Client: The target is the FecR protein from Pseudomonas, possibly just one domain of it: MQLNTDSAVNVDMGARAITLVRGEIALKVPGSVPLTINGPYGRIVVGRSEVCVRLNNSDCRVSVVSGTVQLYPLHGPVLALNAQQQVTLKQSGIGAVSVFDALLPGWRDDVLSAQNQPLGDFLRELGRYRPGLLRWEPALENLRVTGSFRLDNTDRVLSLLAASLPVEVQMRTRYWVTLAPRKNISTKNSA

The starting design is a 63-residue minibinder: SDYSEDGYFELLIRPPRTKNGKRKTLRERISDDVKLTIYRNKDGKWVVTTIRNGKVTKKIYDD

In silico complex, binder last:
């Protein structure tokens, strides 16, 4: 089992159960005797399979790397979720199944990937890998980020954003970073 | 079979902080009586509490 940052679990091997309290895990169960991941939005039965599970405030994302997992939602029928599929468990039940590309680098590879992602969402995620406060002006929320960013130096990630987007990084202290719109210097005015 | 039948549960902690976080691999011997609690405390350290045969062991990993 792998735990991402900002995560908490309880493991009870007598019950063959893992309770995801907060954050994000990856679990591989190579044998046919299953382990269960319990969460507030349902249960995930993992056997002869590998899964990534992220608990958010209002939902739980389940992404299958290999094999098949069984999902027991709070409401509605049990779902068998297959490799390269993902779904969101909500209070109301299971959302639509979508594609999960397990070959794309992710947090397990020390990478934060974005594909036309709103900058606000990207920065909210990046902040989980940083100590202290990361804040930004609301005007920046809808700028778009595309790329794969190494998490071994998140200050470099901020520098790359400032180089590619109309944003300025303000290091208030080592533990307080703010992003603002770039002061007007840039003009693409002649073109 | 899974790691619990082999008496091992492998735990990888990924602490990507401002410096390059090194992967931490924890190996806990697994039996039906083992319980684990794993969380990140207010100081940003990983706290692993193991209960085995009613005996409590607490380990803190600095990152």

Consultant: All structures and binding outcomes here are computed predictions, not laboratory measurements.

Client: The first step is K35I+L36W. Binder K35 forms a salt bridge with target D12, while L36 rests against target V11 and pairs with its backbone. Does this strengthen or weaken the complex?

Consultant: It weakens the predicted complex, so the starting design remains the incumbent. The variant has no reliable placement on the target. Losing the charge pair or crowding the strand with tryptophan could each be responsible.

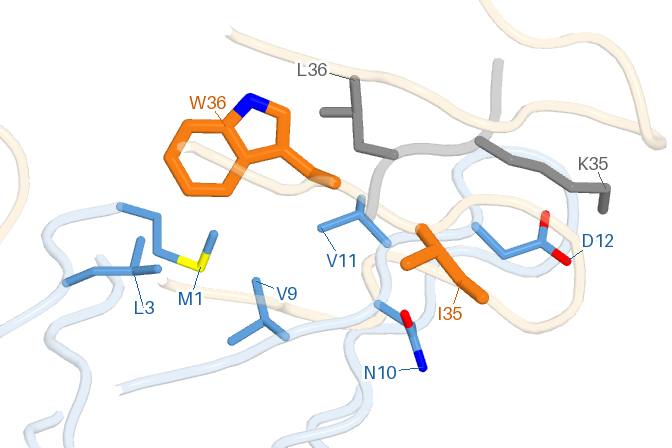
K35I+L36W is overlaid on the earlier pose near target V9, N10, V11 and D12, with old side chains gray, new ones orange and target residues blue. Here and below, any dashes link polar atoms that lie close in one sampled model; the text goes by what most predictions agree on, which may be fewer bonds.

Client: How would you describe the impact of N20D+K35P? Binder N20, in a loop, only grazes target D152, and K35 has its salt bridge to target D12.

Consultant: Negative, by prediction, and no dependable pose emerges. Proline removes the charge and a backbone NH, and may distort the strand, though its effect can't be separated from that of N20D.

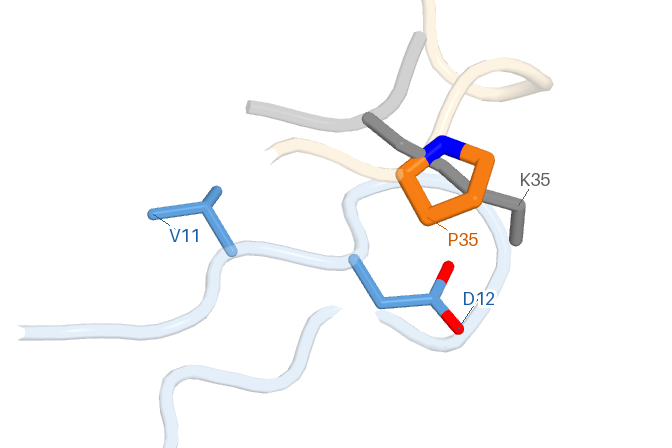
K35P is shown with target V11 and D12.

Client: Describe the change in predicted affinity from G7D+E10N. Binder G7 is a loop residue with no lasting target contact, and E10, in the first strand, pairs with the backbone of target M1.

Consultant: Predicted affinity rises, and this becomes the incumbent. Binder D7 still has no steady partner, and N10 keeps the backbone bond. Elsewhere, binder F9 meets target I18, V34 leans on target M13 and R40 hydrogen-bonds to target T5, while L11 leaves target L3. The benefit may be indirect, since contacts at the replaced positions don't explain it.

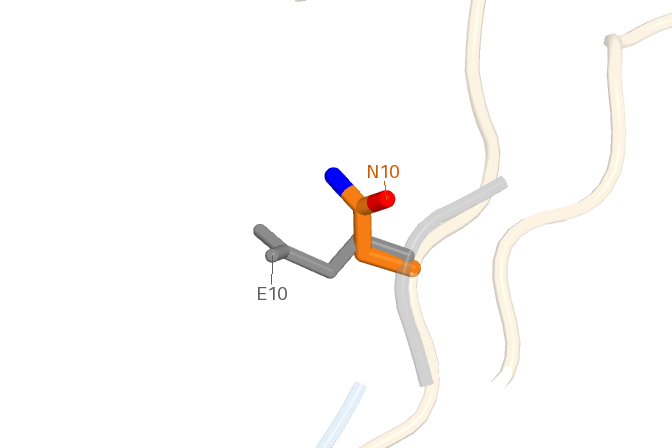
E10N is shown, with no target residue close enough to draw.

Client: Binder D6 brushes target P30 from a loop, and R40, in the third strand, has that bond to target T5. Would D6N+R40K tighten or loosen the grip?

Consultant: Loosen it greatly, as modelled, leaving no trustworthy pose. Lysine keeps the charge but lacks arginine's broad hydrogen-bonding group, which may matter here. D6N also removes a charge and could share the blame.

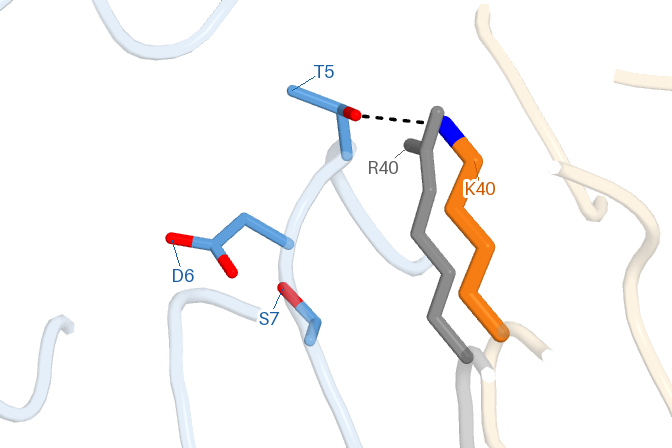
R40K is shown with target T5, D6 and S7.

Client: Suppose someone swaps in L11I+K35D. Binder L11 lies against target M1, and K35 pairs with target D12. Is that an upgrade for binding?

Consultant: No, a large predicted downgrade, with no settled binding mode. Aspartate would face target D12 with a like charge, a plausible penalty. Isoleucine's branching near the backbone might also disturb the fit at target M1.

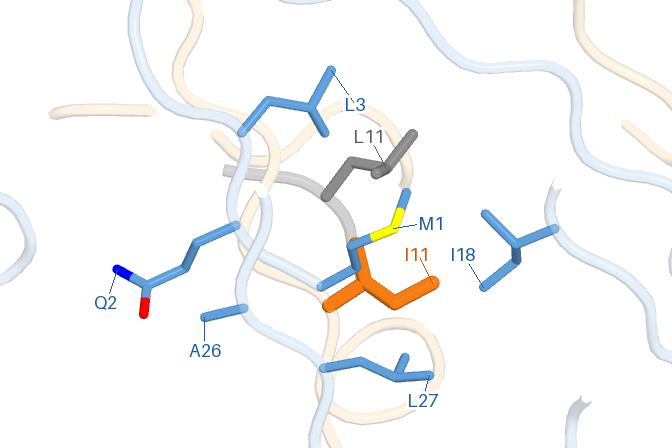
L11I is overlaid on the earlier pose near target M1, Q2, L3 and I18.

Client: Does L36Q alone strengthen or weaken the complex? The binder's leucine touches target V11 and shares a backbone hydrogen bond with it.

Consultant: It sharply weakens the modelled complex, and the binder can't be placed with confidence. Glutamine could make the same backbone bond, so the side chain is the likely problem: a polar amide is a poor partner for valine.

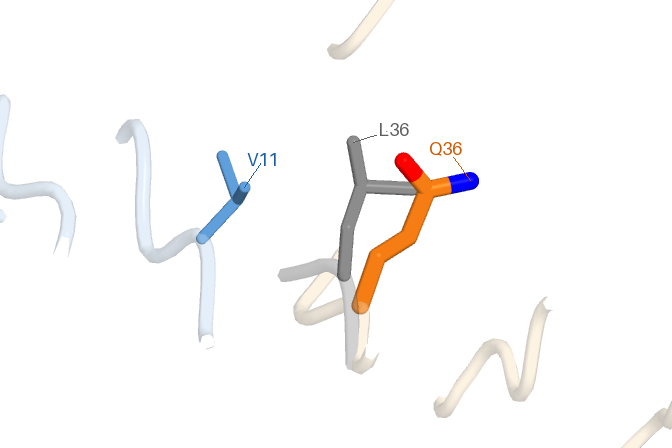
L36Q is shown beside target V11.

Client: What is the impact of S4Y+N10E+Y39R? Binder S4 has no stable contact, binder N10 pairs with the backbone of target M1, and Y39 sits against target A8.

Consultant: Positive, the predictions say, and all three replacements enter the incumbent. Binder Y4 finds no steady partner, and the restored E10 keeps the backbone bond. R39 still touches target A8 and adds hydrogen bonds to target N10 and the backbone of target V9.

The pose shifts too. Binder S31 pairs with target G14, R40 trades its bond to target T5 for the backbone of target L3, and R17 nears the like-charged target R150. Binder F9 leaves target I18, and L12 loses its backbone bond to target L3. Arginine's reach and hydrogen bonding at position 39 are an appealing explanation, but that replacement isn't tested alone.

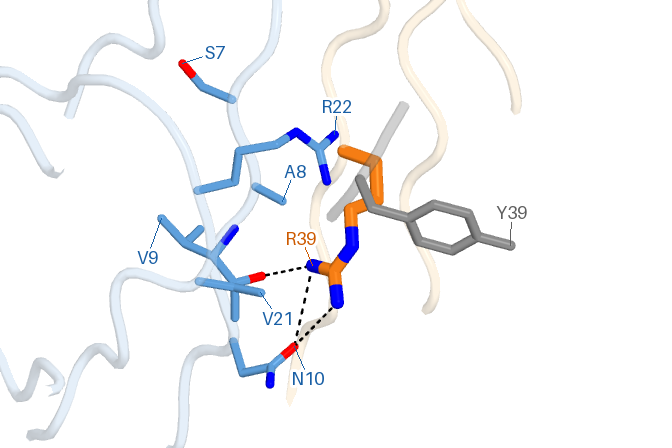
Y39R is shown with target S7, A8, V9 and N10.

Client: What happens to predicted affinity with E28Q? Binder E28, in the second strand, makes only glancing contact with target M13.

Consultant: Predicted affinity falls steeply, and the pose becomes uncertain. So faint a contact doesn't account for that. The negative charge may help organize the binder itself, but that is conjecture.

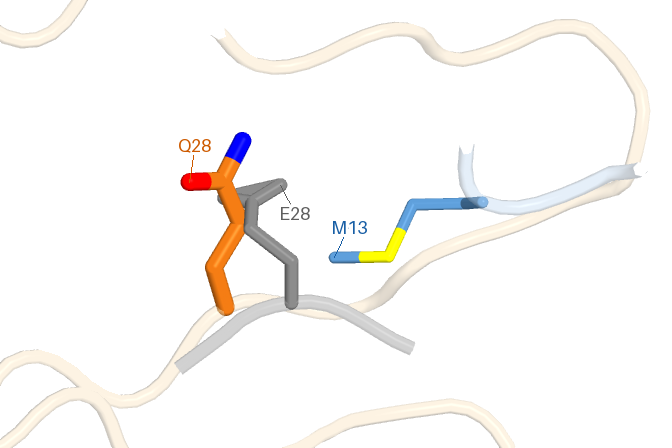
E28Q is overlaid on the earlier pose beside target M13.

Client: Would K35F, replacing the binder lysine that bridges to target D12, tighten or loosen the grip?

Consultant: It is expected to loosen it severely, with no convincing pose. This step isolates position 35. Phenylalanine offers bulk but can't pair with aspartate, and the earlier isoleucine, proline and aspartate variants also lack the positive charge, so the salt bridge probably matters.

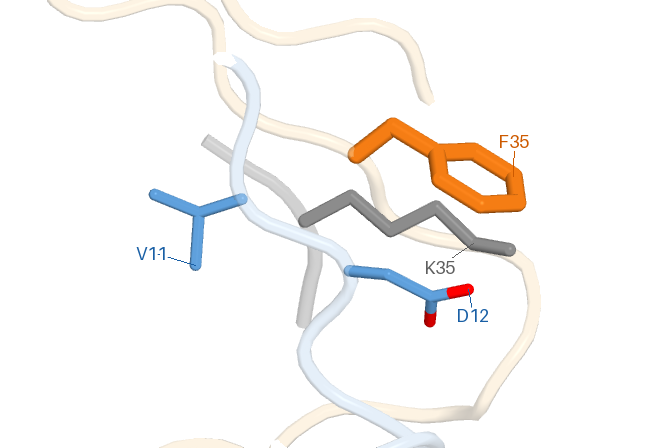
K35F is shown with target V11 and D12.

Client: Binder S31 sits in a loop, bonded backbone to backbone with target G14. Would S31T be an upgrade?

Consultant: No, a major downgrade in computed binding. The binder adopts a different pose, where T31 lacks that bond and merely skims target M13. Threonine's extra methyl group may favor another loop shape.

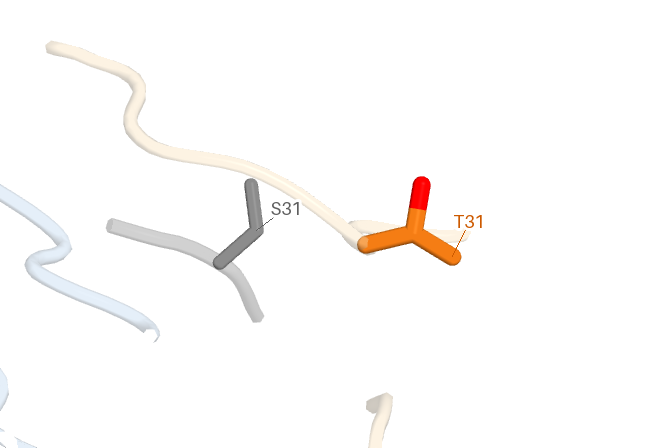
S31T is shown with the old binder laid onto the new pose and no target residue close enough to draw.

Client: Does R29Y+R39Q+R40Q strengthen or weaken the complex? Binder R29 has no regular contact, and R39 engages target A8, V9 and N10. R40 lies along target N4 and T5 and bonds to the target backbone at L3, D6 and S7.

Consultant: It weakens the predicted complex considerably. Binder Y29 remains unengaged, and Q39 keeps only the contact with target A8. Q40 bonds to target T5, D6, S7 and R22, but no longer L3. In the shifted pose, binder L12 regains target L3, D32 takes over target G14 from S31, and W46 meets target S7, while V34 and K42 lose their packing against target M13 and D6, respectively. The shorter, neutral glutamines may be poor substitutes for arginine here, although R29Y could contribute.

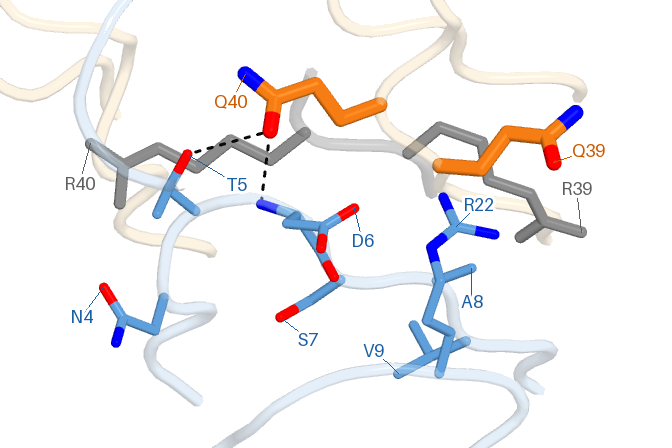
R39Q+R40Q is shown with target N4 through V9 and R22.

Client: How would you rate the impact of F9W+L11E+K42E? Binder F9 nestles among target M1, V11 and M13, L11 touches target M1, and K42 reaches from a loop to target D6 and R128.

Consultant: Strongly negative in the prediction, with no credible placement. Tryptophan may overfill the nonpolar patch, E11 would bring a charge beside it, and E42 would approach an aspartate. Any of these could hurt.

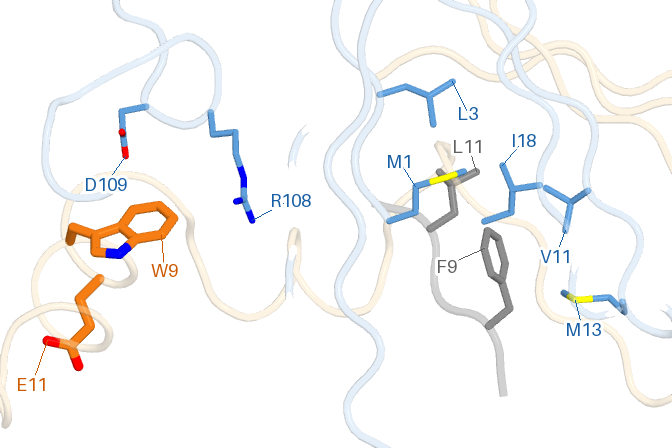
F9W+L11E is overlaid on the earlier pose near target M1, L3, V11 and M13.

Client: Describe the change in predicted affinity from N41L. Binder N41, at the end of the third strand, lightly touches target T5, D6 and R22.

Consultant: Predicted affinity rises, making this the incumbent. L41 itself only brushes target T5 and D6, so its contacts explain little. Elsewhere, binder L36 gains contact with target M13, R17 moves away from target R150, and S31 loses its bond to target G14. Leucine may settle the strand in a way that improves packing and eases repulsion. The S31 bond appears dispensable.

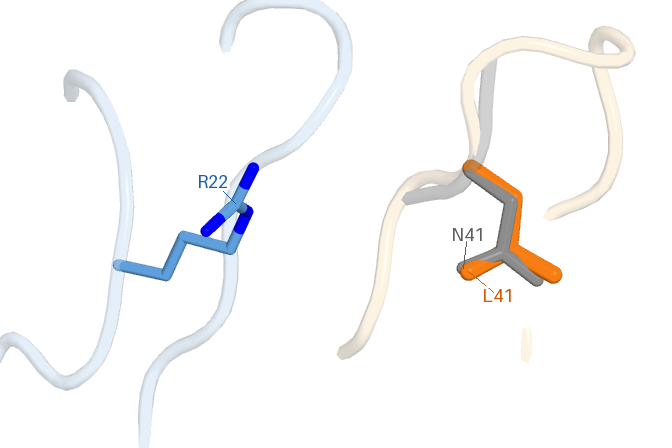
N41L is shown with target R22.

Client: Would V34W+I38L+K42Y tighten or loosen the grip? Binder V34 meets target M13 through both packing and backbone pairing. I38 does the same with target V9 and also touches target L3, while K42 lies against target D6 and R128.

Consultant: Loosen it markedly, as predicted, and no clear pose remains. Valine and isoleucine both favor strands, so replacing them may upset the pairing as well as the fit. Losing the lysine is another possible cause.

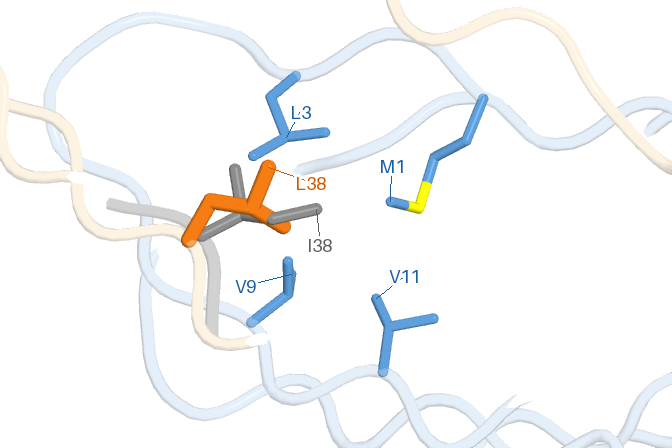
I38L is shown with target M1, L3, V9 and V11.

Client: Suppose K42E goes in alone, at that binder lysine beside target D6 and R128. Is it an upgrade?

Consultant: No, a steep downgrade in predicted binding, without a reliable pose. Glutamate might seem suited to target R128, but the result suggests that repulsion from target D6, or the loss of lysine's packing, counts for more. This replacement could also be enough to explain the outcome of F9W+L11E+K42E.

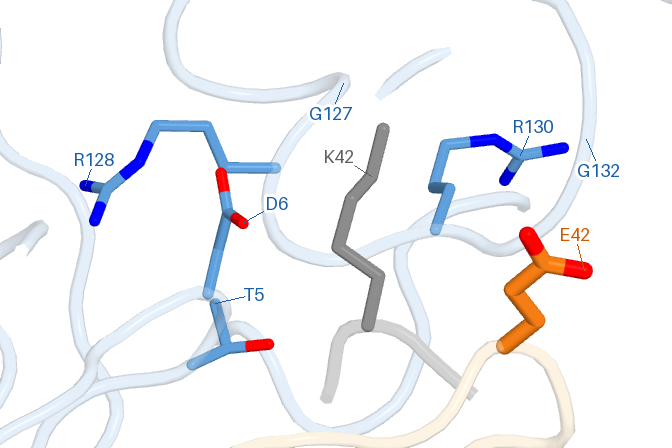
K42E is overlaid on the earlier pose near target T5, D6, R128 and R130.

Client: Does I38S+R39Y strengthen or weaken the complex? Binder I38 rests on target L3 and V9, pairing with the latter's backbone, and R39 contacts target A8, V9 and N10.

Consultant: It greatly weakens the computed complex. Binder S38 still touches target L3 but now pairs with target D6 and S7, and Y39 lies against target D6. Binder V34 switches its pairing from target M13 to V11, D33 bonds to target M13 as E28 leaves it, and F9 meets target I18. The strand seems to slide along its partner, perhaps because serine is too small and polar to anchor it. The lost arginine bonds may matter too.

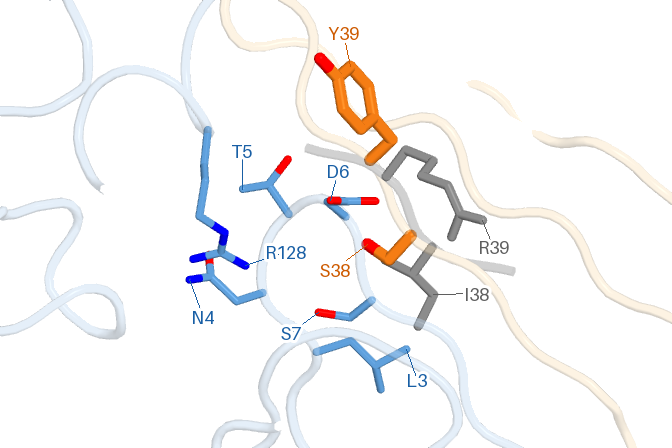
I38S+R39Y is shown with the old binder laid onto the new pose, near target L3 through S7 and R128.

Client: How would you describe the impact of K35L+R40Y+K42E? Binder K35 bridges to target D12, R40 runs along target L3 through S7, and K42 touches target D6 and R128.

Consultant: Heavily negative, as modelled, with the placement unresolved. K42E is already damaging alone, and K35L removes the charge needed for the salt bridge, so little can be inferred about R40Y.

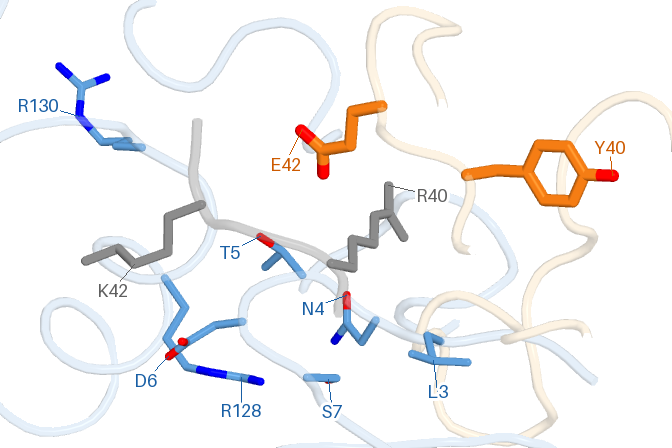
R40Y+K42E is overlaid on the earlier pose near target L3 through S7, R128 and R130.

Client: Which design comes out best overall?

Consultant: The incumbent carrying S4Y+G7D+Y39R+N41L, with binder position 10 back at glutamate. It is predicted to bind far better than the start, and its interface is modelled with confidence. Its sequence is: SDYYEDDYFELLIRPPRTKNGKRKTLRERISDDVKLTIRRLKDGKWVVTTIRNGKVTKKIYDD

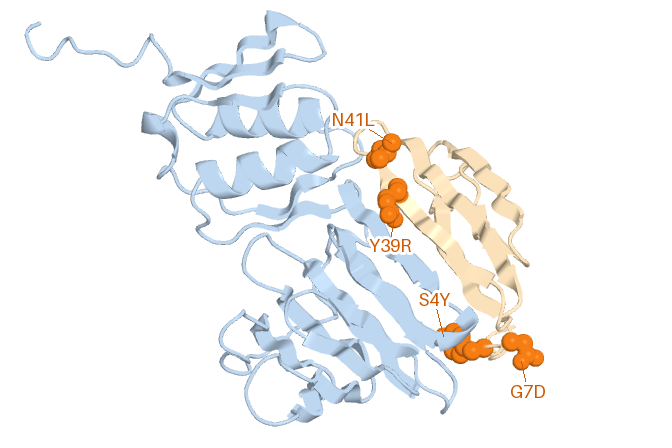
The whole final complex is shown with the target pale blue, the binder pale orange and the side chains that differ from the start as orange spheres.

Client: So what does this target want from a binder?

Consultant: The predictions favor backbone pairing, with the binder's third strand running along target D6 through M13 and its first strand holding target M1. Nonpolar side chains at binder F9, L11, V34, L36, I38 and W46 cover target M1, L3, V9, V11 and M13. The clearest evidence is the preference for leucine over glutamine at position 36. Warnings against tryptophan at 9, 34 or 36, or serine at 38, come only from combined replacements.

They also favor long, positive side chains on the binder: K35 for target D12, R39 for target V9 and N10, R40 along target L3 through S7, and K42 beside target D6. Single replacements support both lysines, while the case for the arginines is less direct. Leucine is preferred to asparagine at binder position 41, despite little contact.

For predicted binding, avoid removing the charge at binder position 35, reversing it at 42, or putting polar groups into the nonpolar patch. Keep binder E28 and S31 as well, since even conservative replacements at these lightly engaged positions carry a large computed cost.